# A minibinder for a Planctomycetia lipoyl-binding domain

The target was a lipoyl-binding domain-containing protein from Planctomycetia, and the sequence used may be just one domain of it.

Target sequence: MTSSAFYEVRIPDFEIPAARLFLTAWLSSSGTHVESDDPLCEICAGDIVIEIMAKRNGVFYHAAVDVDDELVTGTLIGKIELESQFKR

The starting design was a 94-residue minibinder: DAVRFRRLADPADVAEIERRLREALRGRDLAELVSALRFRADDDRLLIHFALRDPDDPDDRVNVAYRGRAGDPDDFVARSIEAVEIGLAILRSQ

Folding the sequences together gives this model.
């Protein structure tokens, strides 16, 4: 098994007053190819919705998080399996 | 289908909200940070989506939205500005 490089997608530190965060929707299906700036999921803090965007190109896999789960800073949302360094 | 759009969200309310919001963003010098502004209607709710971008670092982006009812344009605009300010805080933290 060759190792694959993964980019971890985590809930960022918003540096705002504490708010309870919830996953409200997946916007990219697990196992699909995504490109940088593709939306991966929606989270909410009350009536404010934040889209978590892909920061890398590759295949996106969901973490074990379901819609309506409460999230905190650092929660793993998923991983992007990066393209091999072979490609130029 | 203008009729379907009115049943989901009144287009006149959406247009008025957009106009007031763009004026408010300009008045606060936030208009340059908003690279895209889009509306999505959902029954009795309206979602306004903001794509925020630092003009000095265009790879640094944040998307935020406010979801609420369109029937009070003043309130909707005020809450939307709060969402933009939260997005700005996120943008600065990156």
């Amino acid at each position: 098994m060759t190792s694959s490089a993964f980019y971890e997608v985590r809930i960022p530190d918003f540096e705002i007053p504490a708010a309870r965060l919830f996953l409200t929707a997946w916007l990219s299906s697990s196992g699909t190819h995504v490109e940088s700036d593709d939306p991966l999921c929606e989270i909410c803090a009350g009536d404010i919705v934040i889209e978590i965007m892909a920061k890398r190109n590759g295949v996106f896999y969901h973490a074990a998080v379901d819609v309506d789960d409460e999230l905190v800073t650092g929660t793993l949302i998923g991983k992007i399996e990066l393209e091999s360094q072979f490609k130029r | 289908d203008a009729v379907r759009f009115r049943r989901l969200a009144d287009p006149a309310d959406v247009a008025e909200i957009e106009r007031r919001l763009r004026e408010a963003l300009r008045g606060r010098d936030l208009a340059e940070l908003v690279s895209a502004l889009r509306f999505r209607a959902d029954d009795d709710r309206l979602l306004i989506h903001f794509a925020l971008r630092d003009p000095d670092d265009p790879d640094d982006r944040v998307n935020v939205a406010y979801r609420g009812r369109a029937g009070d344009p003043d309130d909707f605009v005020a809450r939307s500005i709060e969402a933009v300010e939260i997005g700005l805080a996120i943008l600065r933290s990156q």

The site comprised the target's strand from Ile48 to Met53, a loop from Pro12 to Ile16, and loop residues Ser36, Asp37, Asp47 and Lys55. Every structure and outcome here was computed, and nothing rests on a binding measurement. In each round, a script mutated the best design so far, and the variant was compared with that design.

## The binder's third strand and third helix

Round 1 combined R40N in the binder's first strand with N63Q, V64A and R67K in its third, and the set was predicted to be harmless, though no improvement. Neither this variant nor the starting design had a reliable placement on the target, so no contacts could be compared. The starting design was kept.

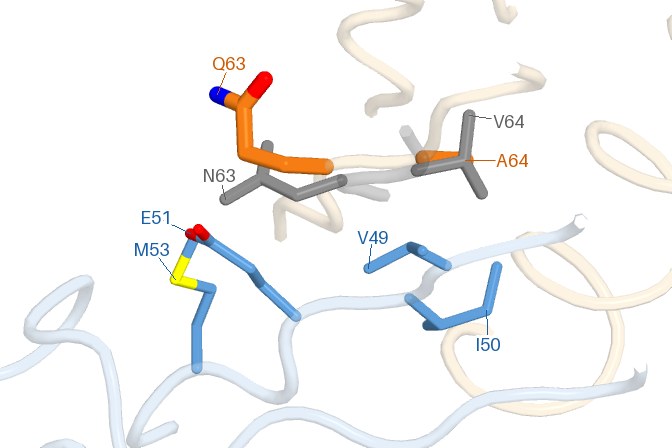
N63Q and V64A near the target's Val49, Ile50, Glu51 and Met53, with old side chains gray, new ones orange and target residues blue. Here and below, any dashes link polar atoms that lie close in one sampled model; only those that persist from model to model count as bonds in the text.

In round 2, I86K in the third helix gave a predicted loss. It exchanged a branched hydrocarbon for a long, charged side chain, but the pose remained too uncertain to show why that mattered.

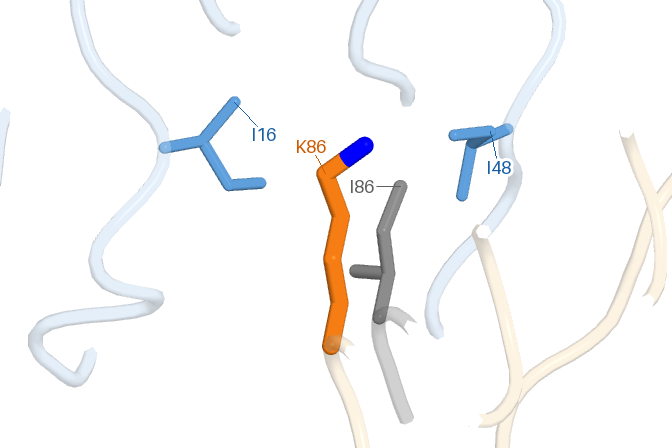
I86K with the target's Ile16 and Ile48.

Round 3 tried A83E, about a turn earlier in that helix, and it was predicted to diminish binding. Glutamate added both bulk and negative charge. With no trustworthy pose, their effects could not be separated.

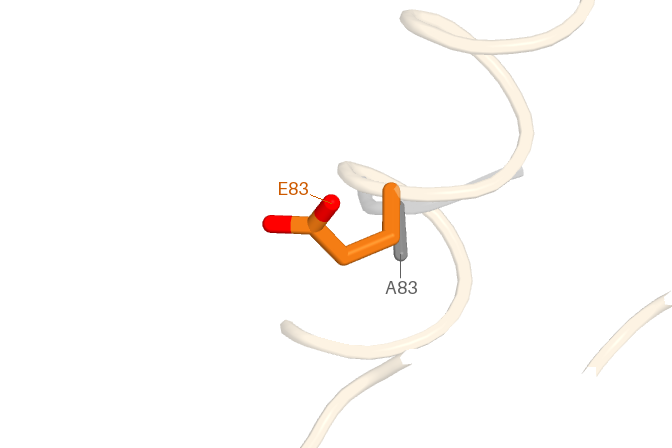
A83E, with the old binder laid onto the new pose and no target residue close enough to be drawn.

Round 4 brought N63M, V64I, R67L and S93T, which together were predicted to be harmful. The third strand became more hydrophobic, but the binder still lacked a definite placement, and no single mutation could be blamed.

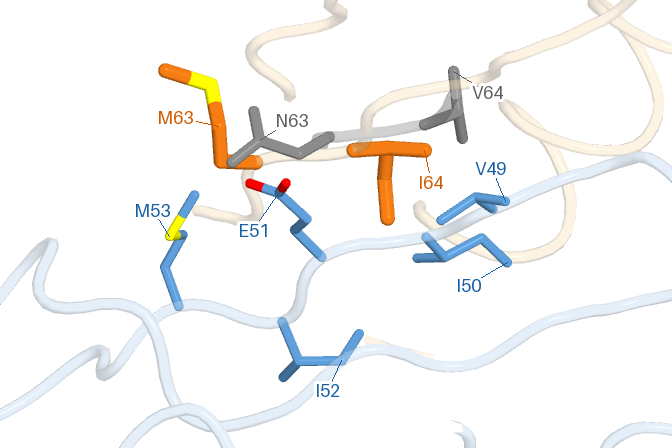
N63M and V64I beside the target's strand from Val49 to Met53.

A83L, in round 5, produced a predicted loss. Again there were no dependable contacts to read. Since uncharged leucine fared poorly, as glutamate had, size may have mattered at this helix position.

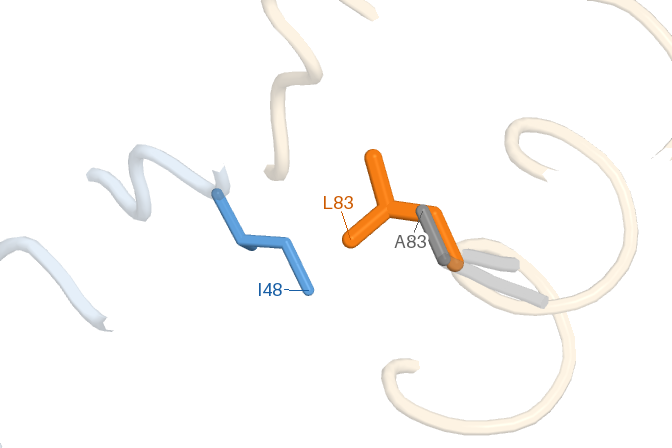
A83L and the target's Ile48, with the old binder laid onto the new pose.

In round 6, H49I in the second strand joined V64I, A83K and S93D, and the group was predicted to diminish binding. Lysine was another large replacement for the binder's Ala83, but its share was unknown and the pose was unresolved. The starting design remained the best design so far.

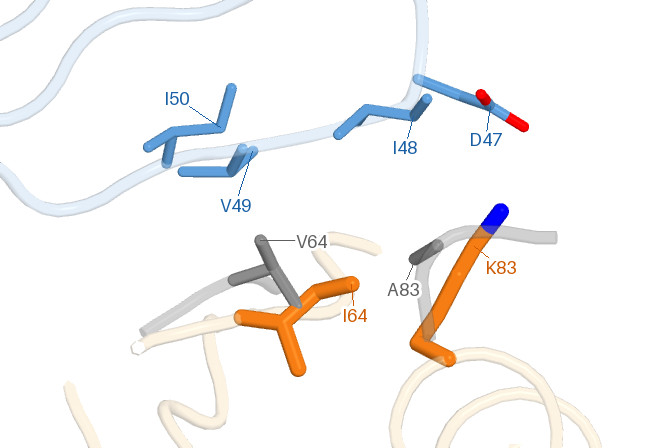
V64I and A83K near the target's Asp47, Ile48, Val49 and Ile50.

## The second helix and the target's strand

Round 7 made E23A in the binder's second helix, for a predicted gain, and this became the best design so far. The new alanine had no consistent contact with the target, so the contacts did not explain the result. Alanine suits helices, and an indirect effect on the fold was possible.

The complex now had a credible pose. The binder's third strand paired with the target's backbone at Asp47 and Val49, while its third helix lay against the target's Pro12, Phe14, Ile48 and Ile50.

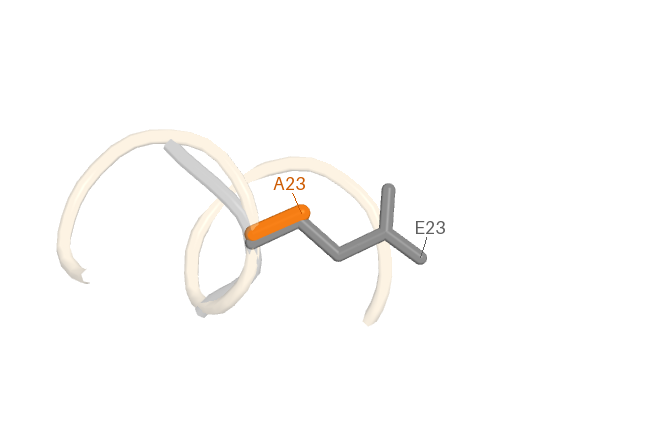
E23A, with the old binder laid onto the new pose and no target residue near enough to appear.

In round 8, A65S in the third strand was predicted to be neutral and was not kept. Serine made the same backbone hydrogen bond to the target's Val49 as alanine, and such pairing needs no particular side chain. Elsewhere, the binder's Glu82 replaced Ile86 against the target's Ile48, its Ser93 reached the target's Pro12, and its Gln94 lost a hydrogen bond to the target's Lys55.

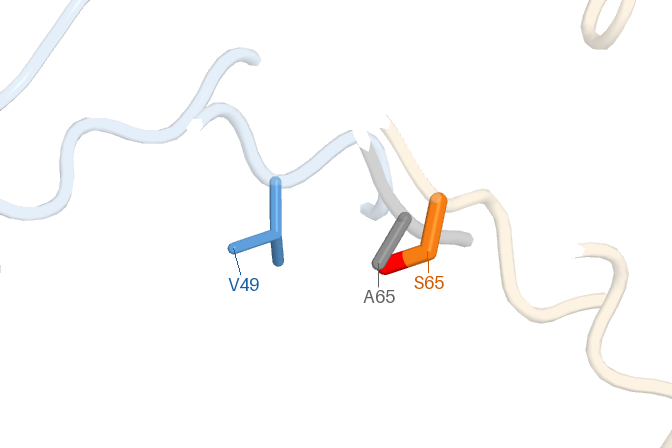
A65S opposite the target's Val49.

## The binder's C terminus and the patch around target Asp47

Round 9 placed Q94H at the binder's C terminus and was predicted to be harmful. Glutamine had hydrogen-bonded to the target's Lys55, whereas the histidine variant had no reliable pose. That bond had vanished without penalty in round 8, so its loss was an incomplete explanation.

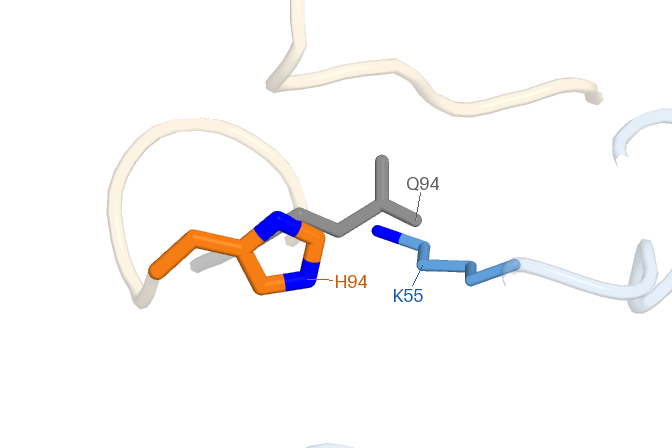
Q94H with the target's Lys55.

Round 10 tested Y66H in the third strand, and the result was a predicted loss. The binder's tyrosine had rested against the target's Asp47, and with histidine the placement became uncertain. The smaller, more polar ring may have offered a poorer packing surface.

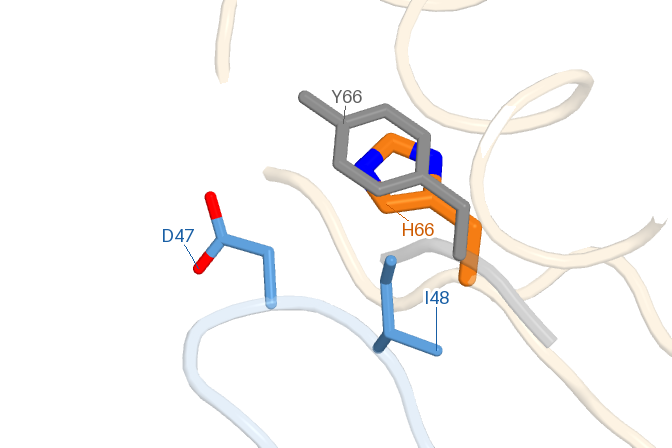
Y66H beside the target's Asp47 and Ile48.

A83W, in round 11, was predicted to diminish binding sharply. The helix alanine had sat against the target's Ile48, and tryptophan left no convincing pose. Taken with the glutamate and leucine results, this suggested a space with room for little more than a methyl group.

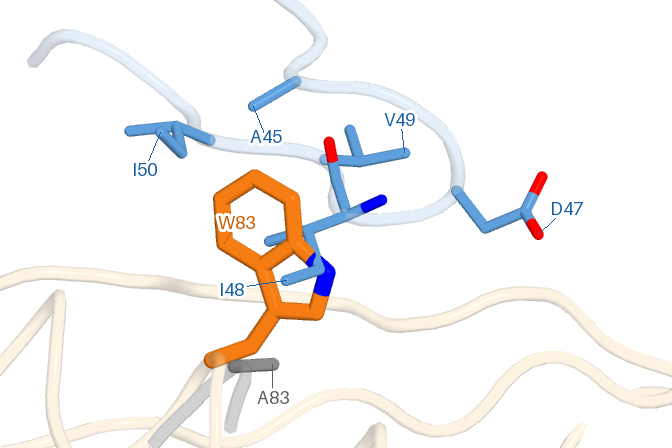
A83W, with the variant laid onto the earlier design's pose, near the target's Ala45 and Asp47 to Ile50.

In round 12, Q94R led to a predicted loss. The terminal glutamine's bond to the target's Lys55 gave way to an uncertain pose. Repulsion between arginine and lysine was conceivable, but it would not readily account for the loss with mostly neutral histidine, so the preference for glutamine stayed unexplained.

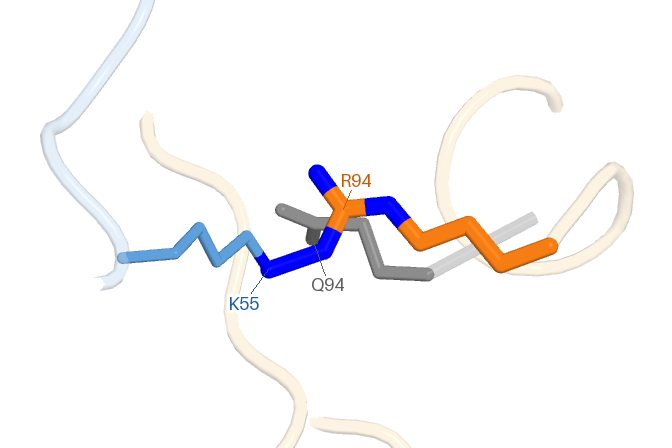
Q94R with the target's Lys55.

Round 13 introduced R67P into the third strand and was predicted to be harmful. The binder's Arg67 had shared a backbone hydrogen bond with the target's Asp47, and the variant could not be placed reliably. Proline lacks an amide hydrogen and restricts the backbone, so it probably disturbed the strand pairing. The E23A design was still the best design so far.

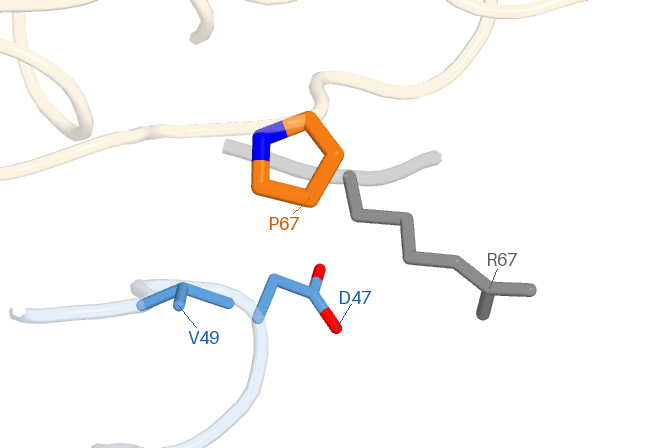
R67P near the target's Asp47 and Val49.

## The helix face and the target's loops

Round 14 joined D60N and R69G in binder loops with I86T and I90A in the third helix, and the set was predicted to boost binding greatly. All four were carried forward.

The binder's Ile86 had touched the target's Ile48 and Ile50, while Thr86 met Phe14, Ile16 and Ile50. The binder's Ala90 kept Ile90's contacts with the target's Pro12 and Phe14 but gave up Ile50. In the binder loops, Asn60 only grazed the target's Lys55, and position 69 stayed out of steady contact.

Elsewhere, the binder's Arg67 settled against the target's Val49, and its Ser93 touched the target's Pro12 and hydrogen-bonded to the Asp13 backbone. The binder's Gln94 let go of the target's Lys55. Smaller side chains may have let the helix sit closer to the loop, though no mutation was tested alone.

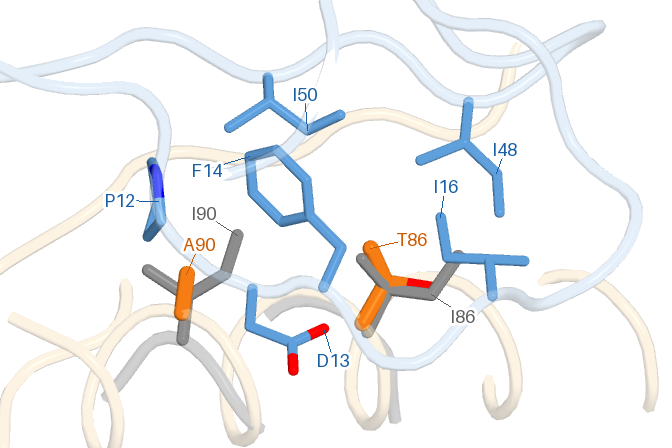
I86T and I90A among the target's Pro12, Asp13, Phe14, Ile16, Ile48 and Ile50.

In round 15, A89F on the same helix gave a large predicted loss. Alanine had fitted against the target's Phe14 and Glu15. Phenylalanine also reached Asp13, but the binder's Ser93 lost touch with the target's Pro12. The ring may have wedged helix and loop apart despite its added contact.

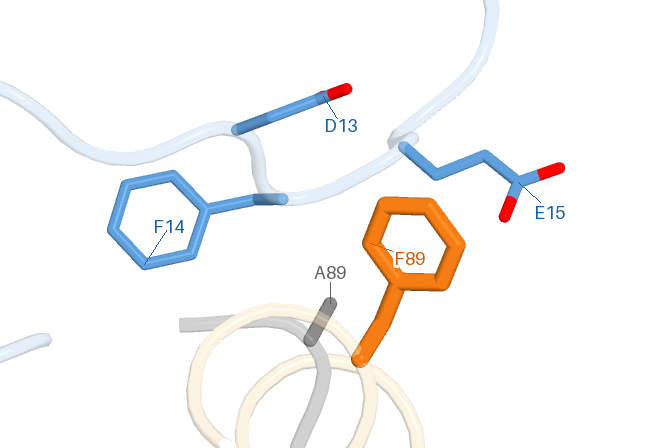
A89F against the target's Asp13, Phe14 and Glu15.

Round 16 tried A83S, which was predicted to diminish binding. Serine still touched the target's Ile48, as the binder's Thr86 now did too, and the binder's Arg79 took over from Arg45 in a salt bridge to the target's Asp47. A hydroxyl beside isoleucine was plausibly unfavorable, suggesting that position 83 needed to be nonpolar as well as small.

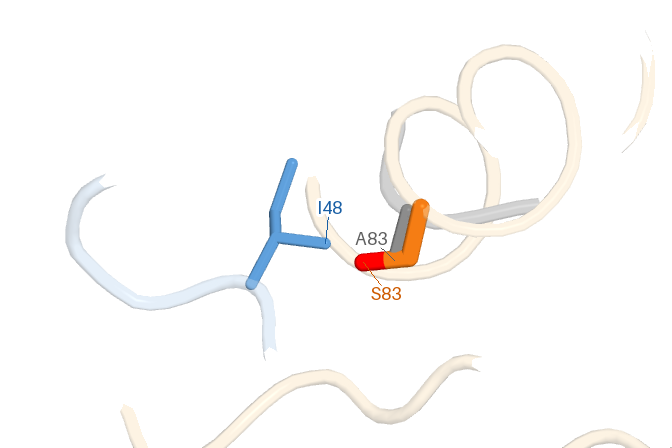
A83S against the target's Ile48.

Round 17 combined R45M, R61K, R67E and S93V, and they were predicted to be very harmful. The binder's Arg45 and Arg61 had formed salt bridges with the target's Asp47 and Asp37, respectively. Its Arg67 had paired with the target's Asp47 backbone, and its Ser93 had bonded to the Asp13 backbone. The variant had no dependable pose. Less positive charge near acidic residues and the missing hydroxyl were both possible causes, but neither was isolated.

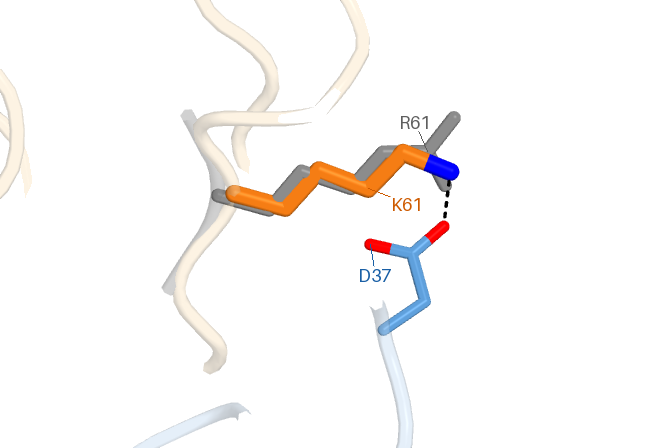
R61K with the target's Asp37.

In round 18, S93N near the helix end was predicted to be helpful and was carried forward. Asparagine retained serine's packing and hydrogen bond with the target's Asp13, left Pro12, and added a hydrogen bond to Glu15. Its longer reach and amide group probably suited this acidic loop. The binder's Thr86 also gained the target's Ile48, while its Ala90 lost the target's Pro12.

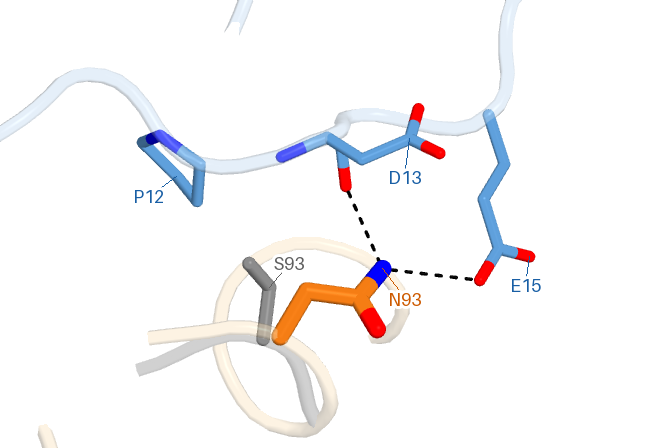
S93N with the target's Pro12, Asp13 and Glu15.

Round 19 made A89Y, and a large predicted loss followed, so it was discarded. The helix alanine's fit against the target's Phe14 and Glu15 was replaced by an uncertain pose. As with phenylalanine, an aromatic ring appeared too bulky here.

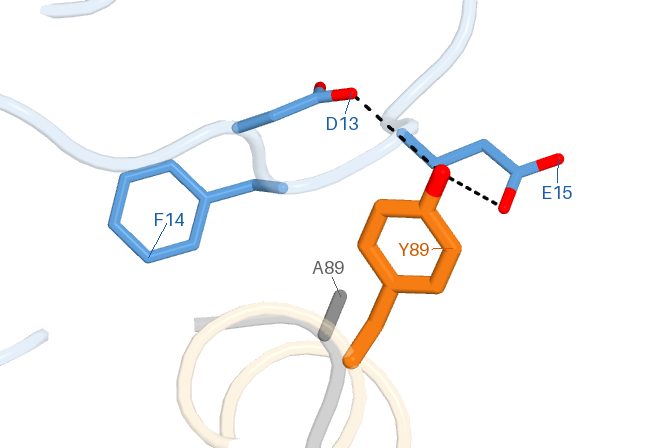
A89Y near the target's Asp13, Phe14 and Glu15.

## The whole interface

The best design overall came from round 18 and carried E23A, D60N, R69G, I86T, I90A and S93N. It had a confidently modelled interface and a large predicted gain over the start.

Final sequence: DAVRFRRLADPADVAEIERRLRAALRGRDLAELVSALRFRADDDRLLIHFALRDPDDPDNRVNVAYRGGAGDPDDFVARSIEAVETGLAALRNQ

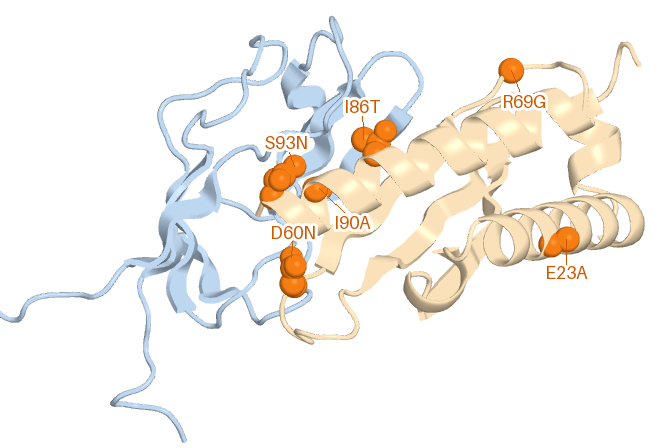
The whole final complex, with the target pale blue, the binder pale orange and side chains that differ from the start as orange spheres.

## What this target wants

The predictions favored a binder strand whose positions 63, 65 and 67 paired with the backbone of the target's Glu51, Val49 and Asp47. Along it, the binder's Val64 packed against the target's Ile50, and its Tyr66 against Asp47. Polar side chains lined this strand and its surroundings: the binder's His49 and Asn63 bonded to the target's Glu51, Asp59 to Ser36, and Arg61 to Asp37. None of these polar residues was tested alone.

They also favored compact side chains on the helix facing the target's Phe14, Ile16, Ile48 and Ile50: alanine at binder positions 83 and 89 and, as part of a group, Thr86 and Ala90. Toward the helix end, the binder's Asn93 and Arg92 supplied hydrogen bonds and a salt bridge to the target's acidic Asp13–Glu15 stretch, with Gln94 resting on the target's Pro12. Away from the interface, alanine was preferred to glutamate at binder position 23.

In the binder, the predictions argued against bulk or polarity at 83, aromatic rings at 89, lysine at 86, proline at 67, histidine at 66, and histidine or arginine at 94.